The target is an actinomycete alpha-L-fucosidase, or possibly one domain of it: MSGPTEVSVDIDPAAHARFDHARLGMFIQWGPYAVAARHEQVMLRATMAPEHYERYGDYFDADLFDANADALADAAWNAGMRYAVLTAKHHDGYCLWPSALTDWSVSRTLGGRDLVREFVNAFRARGLRIGLYYSLLDWHHPDFTIDGVHPQRGSDVDALNIGRDIARYRAYLHGQVEELPTG

The starting design is a 68-residue minibinder: MPRRRFRLRLFLPDYGAYFELEIEIDDDSSEAFLIFWLDDDYLEIELYVRRGNEVRRYRNARIKRKRR

The two are predicted to dock like this:
Amino acid sequence: MSGPTEVSVDIDPAAHARFDHARLGMFIQWGPYAVAARHEQVMLRATMAPEHYERYGDYFDADLFDANADALADAAWNAGMRYAVLTAKHHDGYCLWPSALTDWSVSRTLGGRDLVREFVNAFRARGLRIGLYYSLLDWHHPDFTIDGVHPQRGSDVDALNIGRDIARYRAYLHGQVEELPTG
Amino acid sequence: MPRRRFRLRLFLPDYGAYFELEIEIDDDSSEAFLIFWLDDDYLEIELYVRRGNEVRRYRNARIKRKRR
């Protein structure tokens, strides 16, 4: 009866209810938007071009935002939390691991420090369930289509979309998901 | 605006298999993301999409790890 390799892929409607039943968890959103103490969607809401937003990434460093995964895991456990989710990549496209596919990452001012790996290690060590948030939207990527929910939606969208190729973005997205510690 | 449709096809070497997810993002999808739950015996993948402030979709796939 054994297939040595079987993948069961099923859409489970109860996943939402199970998440709610866990009662308490920590969502960790580290990213360039935190430099200005702004909402994680500040790039969208202030209609920032990627070039403008990149300056937040230049100041996103350990002196301002000391990412201490062990301390956060201890705080989460002591508060009765039983899971945590880290935004490995939010819609602004900034990556909390040193992706081989982009320089828009921890490589800018964090020395390529792999915050995703640090988070996973720290939270696992305390028995917390661990999730990695990965955005399908990417407002920074040059091949992601500018549409009505993009920060540059009020600009000359037709001109800005010239040369953008969603198939290249799809390949990029596929490659990044393979880099994550999902194995 | 044209709808954007992706097929996300991951090769999962620890499972010897492909995971496929087709997703449609359109111009009222203000949030779209995956959560990869890194459980001991599983990789669980959830899909979240917000369309305006009305409809949300959840998808869940659980893929049993074949390797230690």

The binder's third strand pairs with the target strand running from I130 to Y134. Its first strand lies along the target helix bearing R170, H174 and V177, and its N-terminus reaches the target loop containing F144, T145 and D147. Mutations are always in the binder, and residues numbered above 68 are always the target's. Every structure and outcome here is a computer prediction, not a laboratory measurement. Each variant is built on, and compared with, the baseline, meaning the best design so far.

## Variant 1: F33K and L43F

Binder F33, in the third strand, rests against target Y133, while L43 only grazes T182. True or false: F33K with L43F strengthens predicted binding.

Result: False; predicted binding gets much weaker, and the baseline stays. No reliable pose emerges, so contacts cannot show whether the new charge at 33 or the added bulk at 43 is responsible.

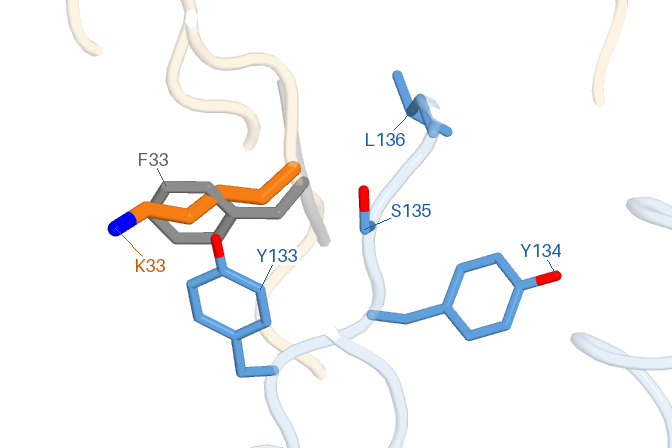
F33K near target Y133 and S135, with the old side chain gray, the new one orange and target residues blue. The close-ups each come from a single predicted structure, whose polar contacts are dashed; the description keeps to bonds found in a majority of the models.

## Variant 2: F11H, F36P and L38Q

Binder F11 skims target H174 and E178. F36 contacts Y134, V177 and L180, and L38 contacts V120, L132 and T182. Going by the prediction, would you regret ordering this variant?

Result: Probably; modelled binding gets worse. H11 gains a backbone hydrogen bond to E178, but P36 loses all three of those partners, and Q38 loses T182 and a backbone bond to R124. Proline suits strands poorly and glutamine is polar, so either may be a bad match for this largely hydrophobic patch.

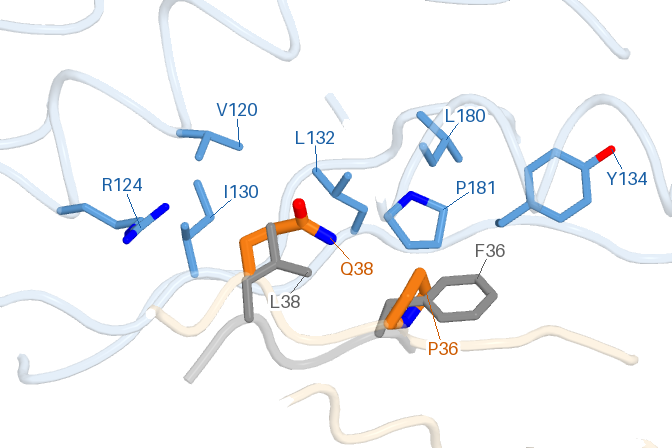
L38Q and F36P among target V120, L132, Y134 and L180.

## Variant 3: E31K and R59F

Binder E31 sits at the fringe of target Q41, H91 and L137, and R59 has no lasting partner. Say whether E31K with R59F raises predicted binding.

Result: It doesn't; predicted binding is about flat, and neither mutation is kept. K31 hydrogen-bonds to target Q41 and F59 meets target V9, but the pose moves, and binder L8 and I23 lose L173 and L136 respectively. Gains and losses may cancel.

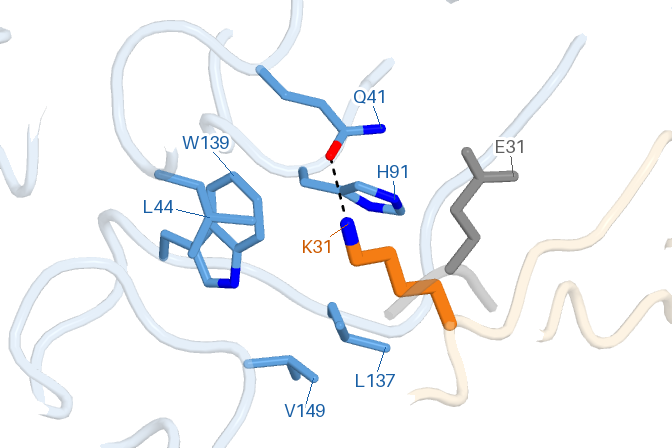
E31K beside target Q41, H91 and L137.

## Variant 4: F33S and L34F

Binder F33 leans on target Y133. L34 pairs its backbone with Y134 and touches L136. How does modelled binding shift, if at all, with F33S and L34F?

Result: It hardly shifts, so the baseline stands. The pose adjusts, S33 hydrogen-bonds to Y133, and F34 keeps the leucine's contacts. Position 33 apparently need not be aromatic, at least alongside F34.

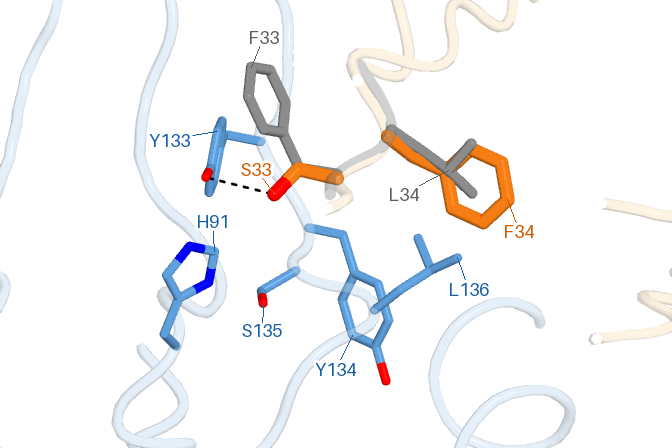
F33S and L34F along target Y133, Y134 and L136.

## Variant 5: R4I and S29V

Binder R4 touches target F144 and T145, hydrogen-bonds to the T145 backbone and forms a salt bridge with D147. S29 brushes L137 and V149. What are R4I and S29V likely to do to predicted binding?

Result: Likely enhance it, and both enter the baseline. I4 gives up the polar bonds, keeps F144 and T145, and adds I166, while V29 remains peripheral. Hydrophobic contact may make up for the salt bridge, though neither mutation is tested alone.

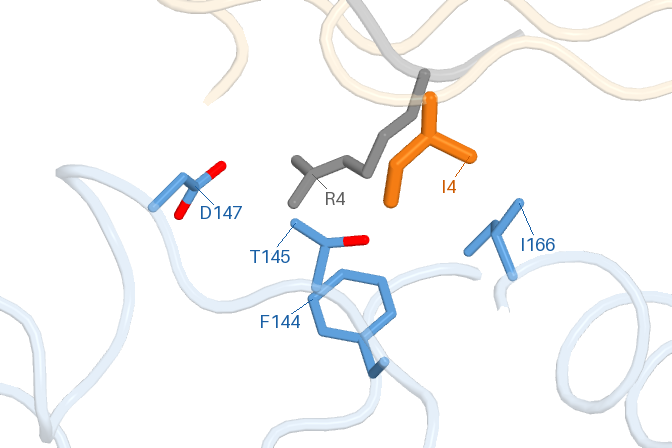
R4I near target F144, T145, D147 and I166.

## Variant 6: P2R, F11Y and S30T

Binder P2 has no regular partner, F11 makes a backbone hydrogen bond to target E178, and S30 grazes H91 and L137. Would this variant be a stronger or a weaker candidate in the prediction?

Result: Neither; it seems equivalent in the model and is set aside. R2 forms a salt bridge with D158, but Y11 loses the bond to E178, and binder D27 now lies near the like-charged D147. These changes may offset each other.

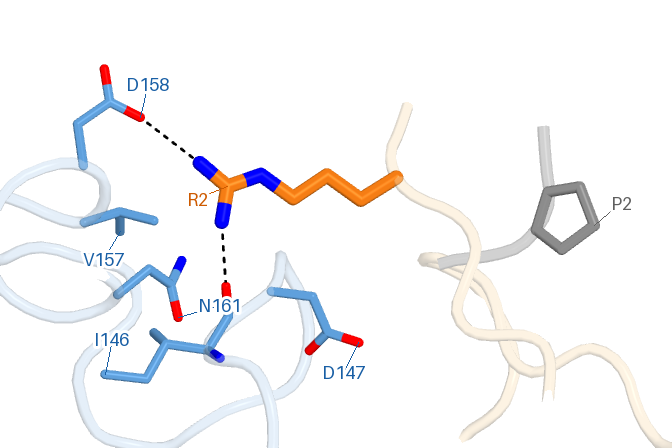
P2R near target D147 and D158, with the old binder laid onto the new pose.

## Variant 7: R7L, L34K and D40F

Binder R7 skims target R170, and D40 has no stable contact. L34 pairs with Y134 and sits against L136 and V177. True or false: these mutations strengthen predicted binding.

Result: False; predicted binding gets far weaker, and no dependable pose is found. L34K is a plausible cause, since it puts a charge between hydrophobic residues where phenylalanine was tolerated, but the other two mutations may contribute.

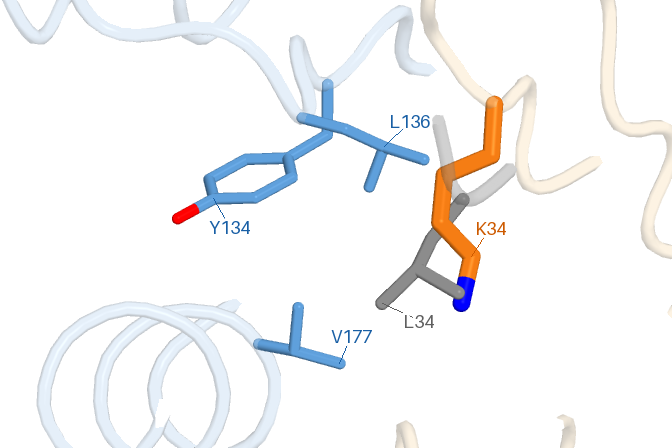
L34K beside target Y134, L136 and V177.

## Variant 8: F33L and E44R

Binder F33 contacts target Y133, and E44 forms a salt bridge with R129. Is this pair something you would regret ordering, in terms of expected binding?

Result: Probably; predicted binding gets worse. L33 still reaches Y133, but R44 sets a positive charge beside R129, and the pose shifts. Trading attraction for repulsion seems the likelier cause.

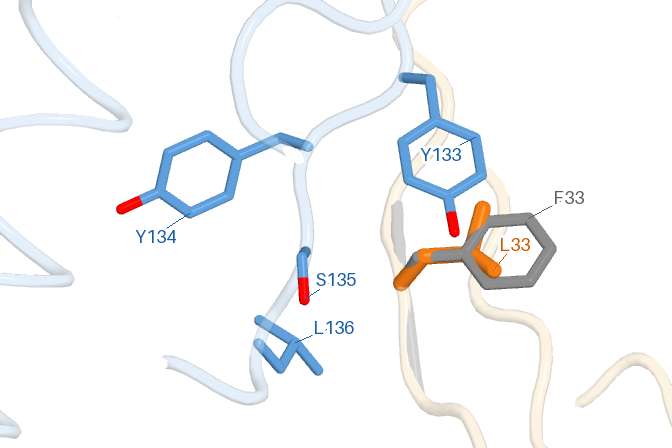
F33L next to target Y133 and S135.

## Variant 9: V29M, E31Y and D39E

Binder V29 brushes target V149. In this baseline E31 hydrogen-bonds to target Q41 and touches H91, while D39 forms a salt bridge with R129. Say whether the three mutations raise modelled binding.

Result: They don't; they lower it in the model. Y31 lies against H91 and L137 without the hydrogen bond, M29 stays marginal, and E39 keeps the salt bridge. The lost bond may matter, but the contacts offer no clear explanation.

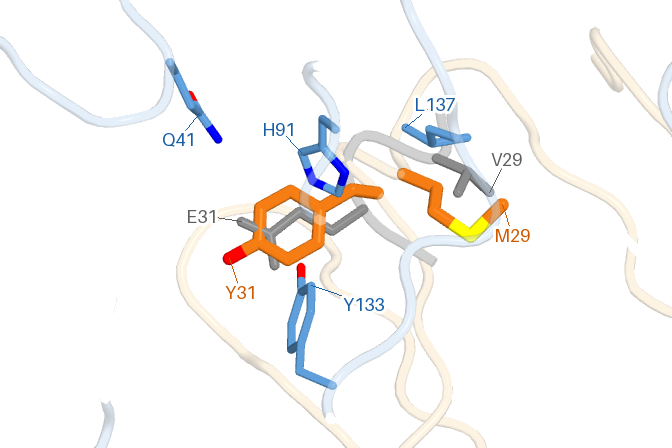
E31Y and V29M, with target Q41, H91 and L137.

## Variant 10: I4R, F6L and R7P

Binder I4 touches target F144, T145 and I166. F6 rests on R170 and L173, and R7 grazes R170. Which way, if any, does predicted binding shift?

Result: It shifts upward in the prediction, and all three are carried forward. R4 regains its bonds to T145 and D147, L6 settles against I166, Y169 and R170, and P7 lightly meets the helix. Leucine may fit this helix face better, and losing R7 removes a positive charge near R170, but the effects cannot be separated.

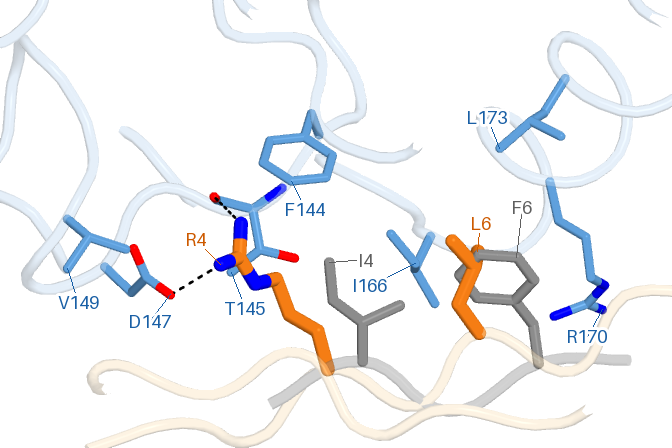
I4R and F6L near target F144, D147, I166 and R170.

## Variant 11: I23V and I25L

In the binder's second strand, I23 contacts target L136, and I25 contacts L137 and F144. What are I23V and I25L likely to do to modelled binding?

Result: Likely enhance it, so both join the baseline. V23 and L25 keep the same partners. The contacts do not explain the gain, though a subtly better hydrophobic fit is possible.

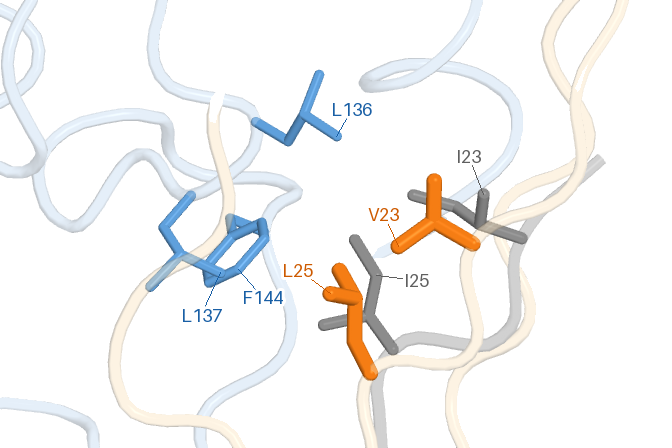
I25L and I23V against target L136, L137 and F144.

## Variant 12: R4I, R9S and V55L

Binder R4 again bonds to target T145 and D147, R9 makes a backbone hydrogen bond to H174, and V55 has no consistent target contact. Would this variant be a stronger or a weaker predicted binder?

Result: Stronger, the model suggests, and it becomes the baseline. I4 touches F144, T145, D147 and I166, S9 keeps the backbone bond, and L55 stays off the interface. Swaps in both directions at position 4 have now accompanied gains, so the accompanying mutations may matter more than the choice there.

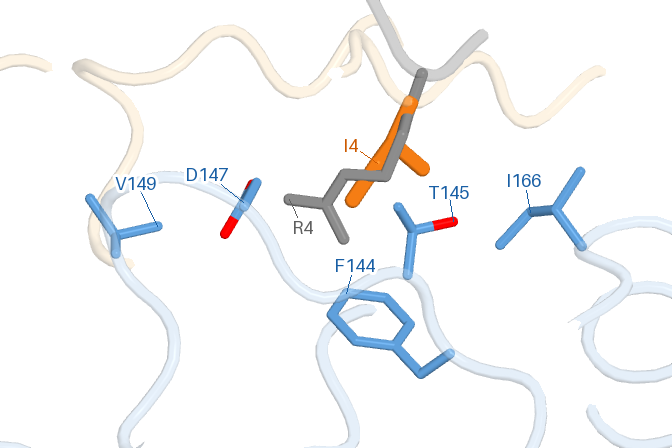
R4I among target F144, T145, D147 and I166.

## Variant 13: F11T and L38I

Binder F11 now rests on target E178. L38 pairs its backbone with I130 and touches V120 and T182. True or false: F11T with L38I strengthens predicted binding.

Result: False; predicted binding gets weaker. I38 keeps the pairing and also reaches R124 and L132, but T11 makes only slight contact with E178. Binder L8 loses H174, and D14 loses its hydrogen bond to G183. The smaller residue at 11 may loosen that edge.

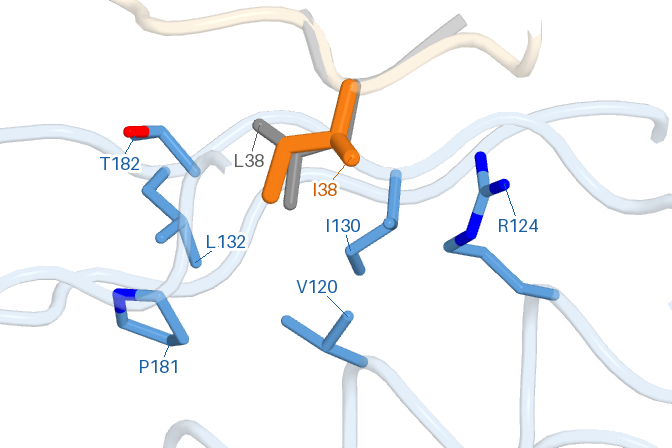
L38I near target V120, R124, I130 and L132.

## Variant 14: L6R and F36L

Binder L6 touches target I166, and F36 lies against V177, L180 and T182. Judging by expected binding, would you regret ordering L6R with F36L?

Result: Very probably; modelled binding gets much worse. The pose moves, R6 bonds to T145 and D147, and binder I4 loses F144 and I166. L36 keeps its backbone pairing and L180, but loses V177 and T182. Arginine may displace the first strand, and leucine may underfill the ring's space.

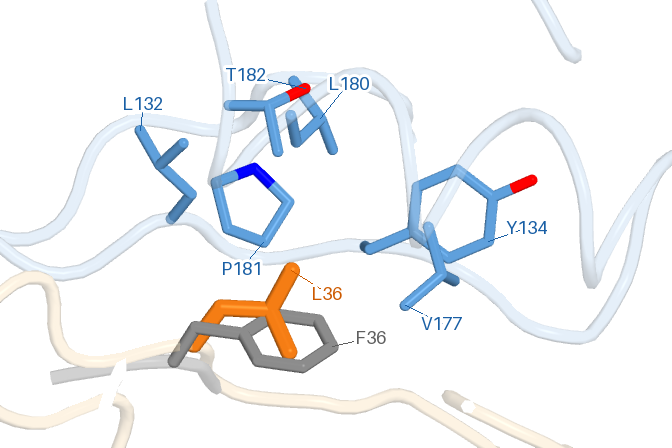
F36L beside target L132, V177, L180 and T182.

## Variant 15: A17L and D39N

Binder A17 has no persistent target contact, while D39 lies against R129 in a salt bridge. Say whether A17L with D39N raises predicted binding.

Result: It doesn't; it lowers predicted binding sharply. Neutral N39 only skims R124 and R129, and binder L8, F11 and D14 lose interactions too. The missing charge is a likely cause, although L17, still off the interface, could disturb the binder's fold.

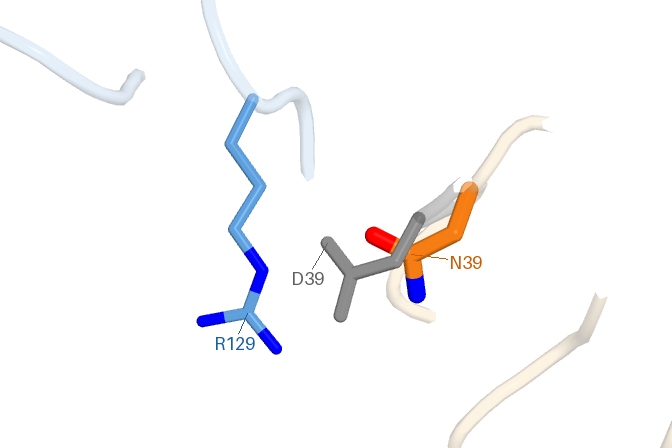
D39N next to target R129.

## Variant 16: D27Y and F36Y

Binder D27 grazes target G148 and V149, and F36 contacts V177, L180 and T182. How does modelled binding shift, if at all?

Result: It shifts far downward in the model. Y36 keeps its backbone bond to L132 but loses all three of those contacts, while Y27 stays peripheral. The added hydroxyl may not fit this hydrophobic spot, though D27Y cannot be ruled out.

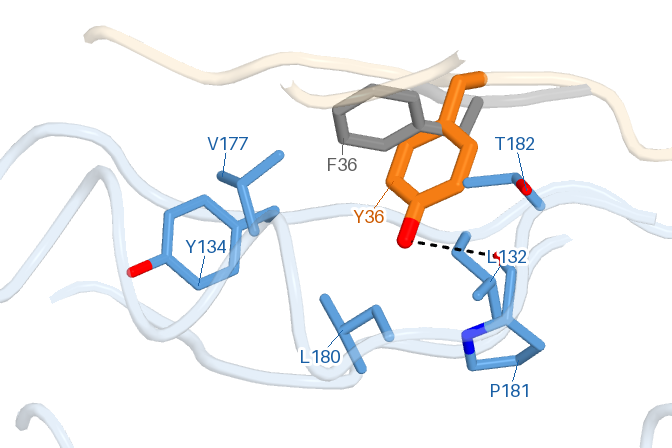
F36Y near target L132, V177, L180 and T182.

## What the predictions favor

The best design is variant 12: MPRIRLPLSLFLPDYGAYFELEVELDDDVSEAFLIFWLDDDYLEIELYVRRGNELRRYRNARIKRKRR

It carries R4I, F6L, R7P, R9S, I23V, I25L, S29V and V55L. Its interface is modelled with confidence, and it is predicted to bind far better than the start.

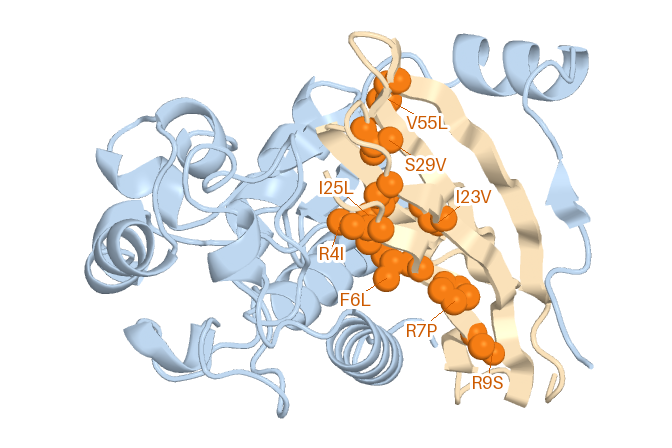
The whole final complex, with the target pale blue, the binder pale orange and side chains that differ from the start as orange spheres.

The predictions favor an intact third strand, with binder positions 32, 34, 36 and 38 paired to target L136, Y134, L132 and I130. Its side chains are best kept hydrophobic at 34, 36 and 38, with W37 lying over Y83 and V85. Phenylalanine is preferred at 36, where variants with proline, leucine or tyrosine all fare worse. Acidic D39 and E44 complement target R129.

Around that core, the models favor V23 and L25 against target L136, L137 and F144, leucine at 6 against I166, L8 and L10 along the helix, and a large side chain at 11 near E178. Position 4 accepts isoleucine or arginine.

The changes to avoid are lysine at 33 or 34, arginine at 6, glutamine at 38, and loss of negative charge near R129. Every variant combines mutations, so these preferences remain inferences. A new salt bridge or hydrogen bond does not by itself promise better predicted binding, especially when existing contacts are lost.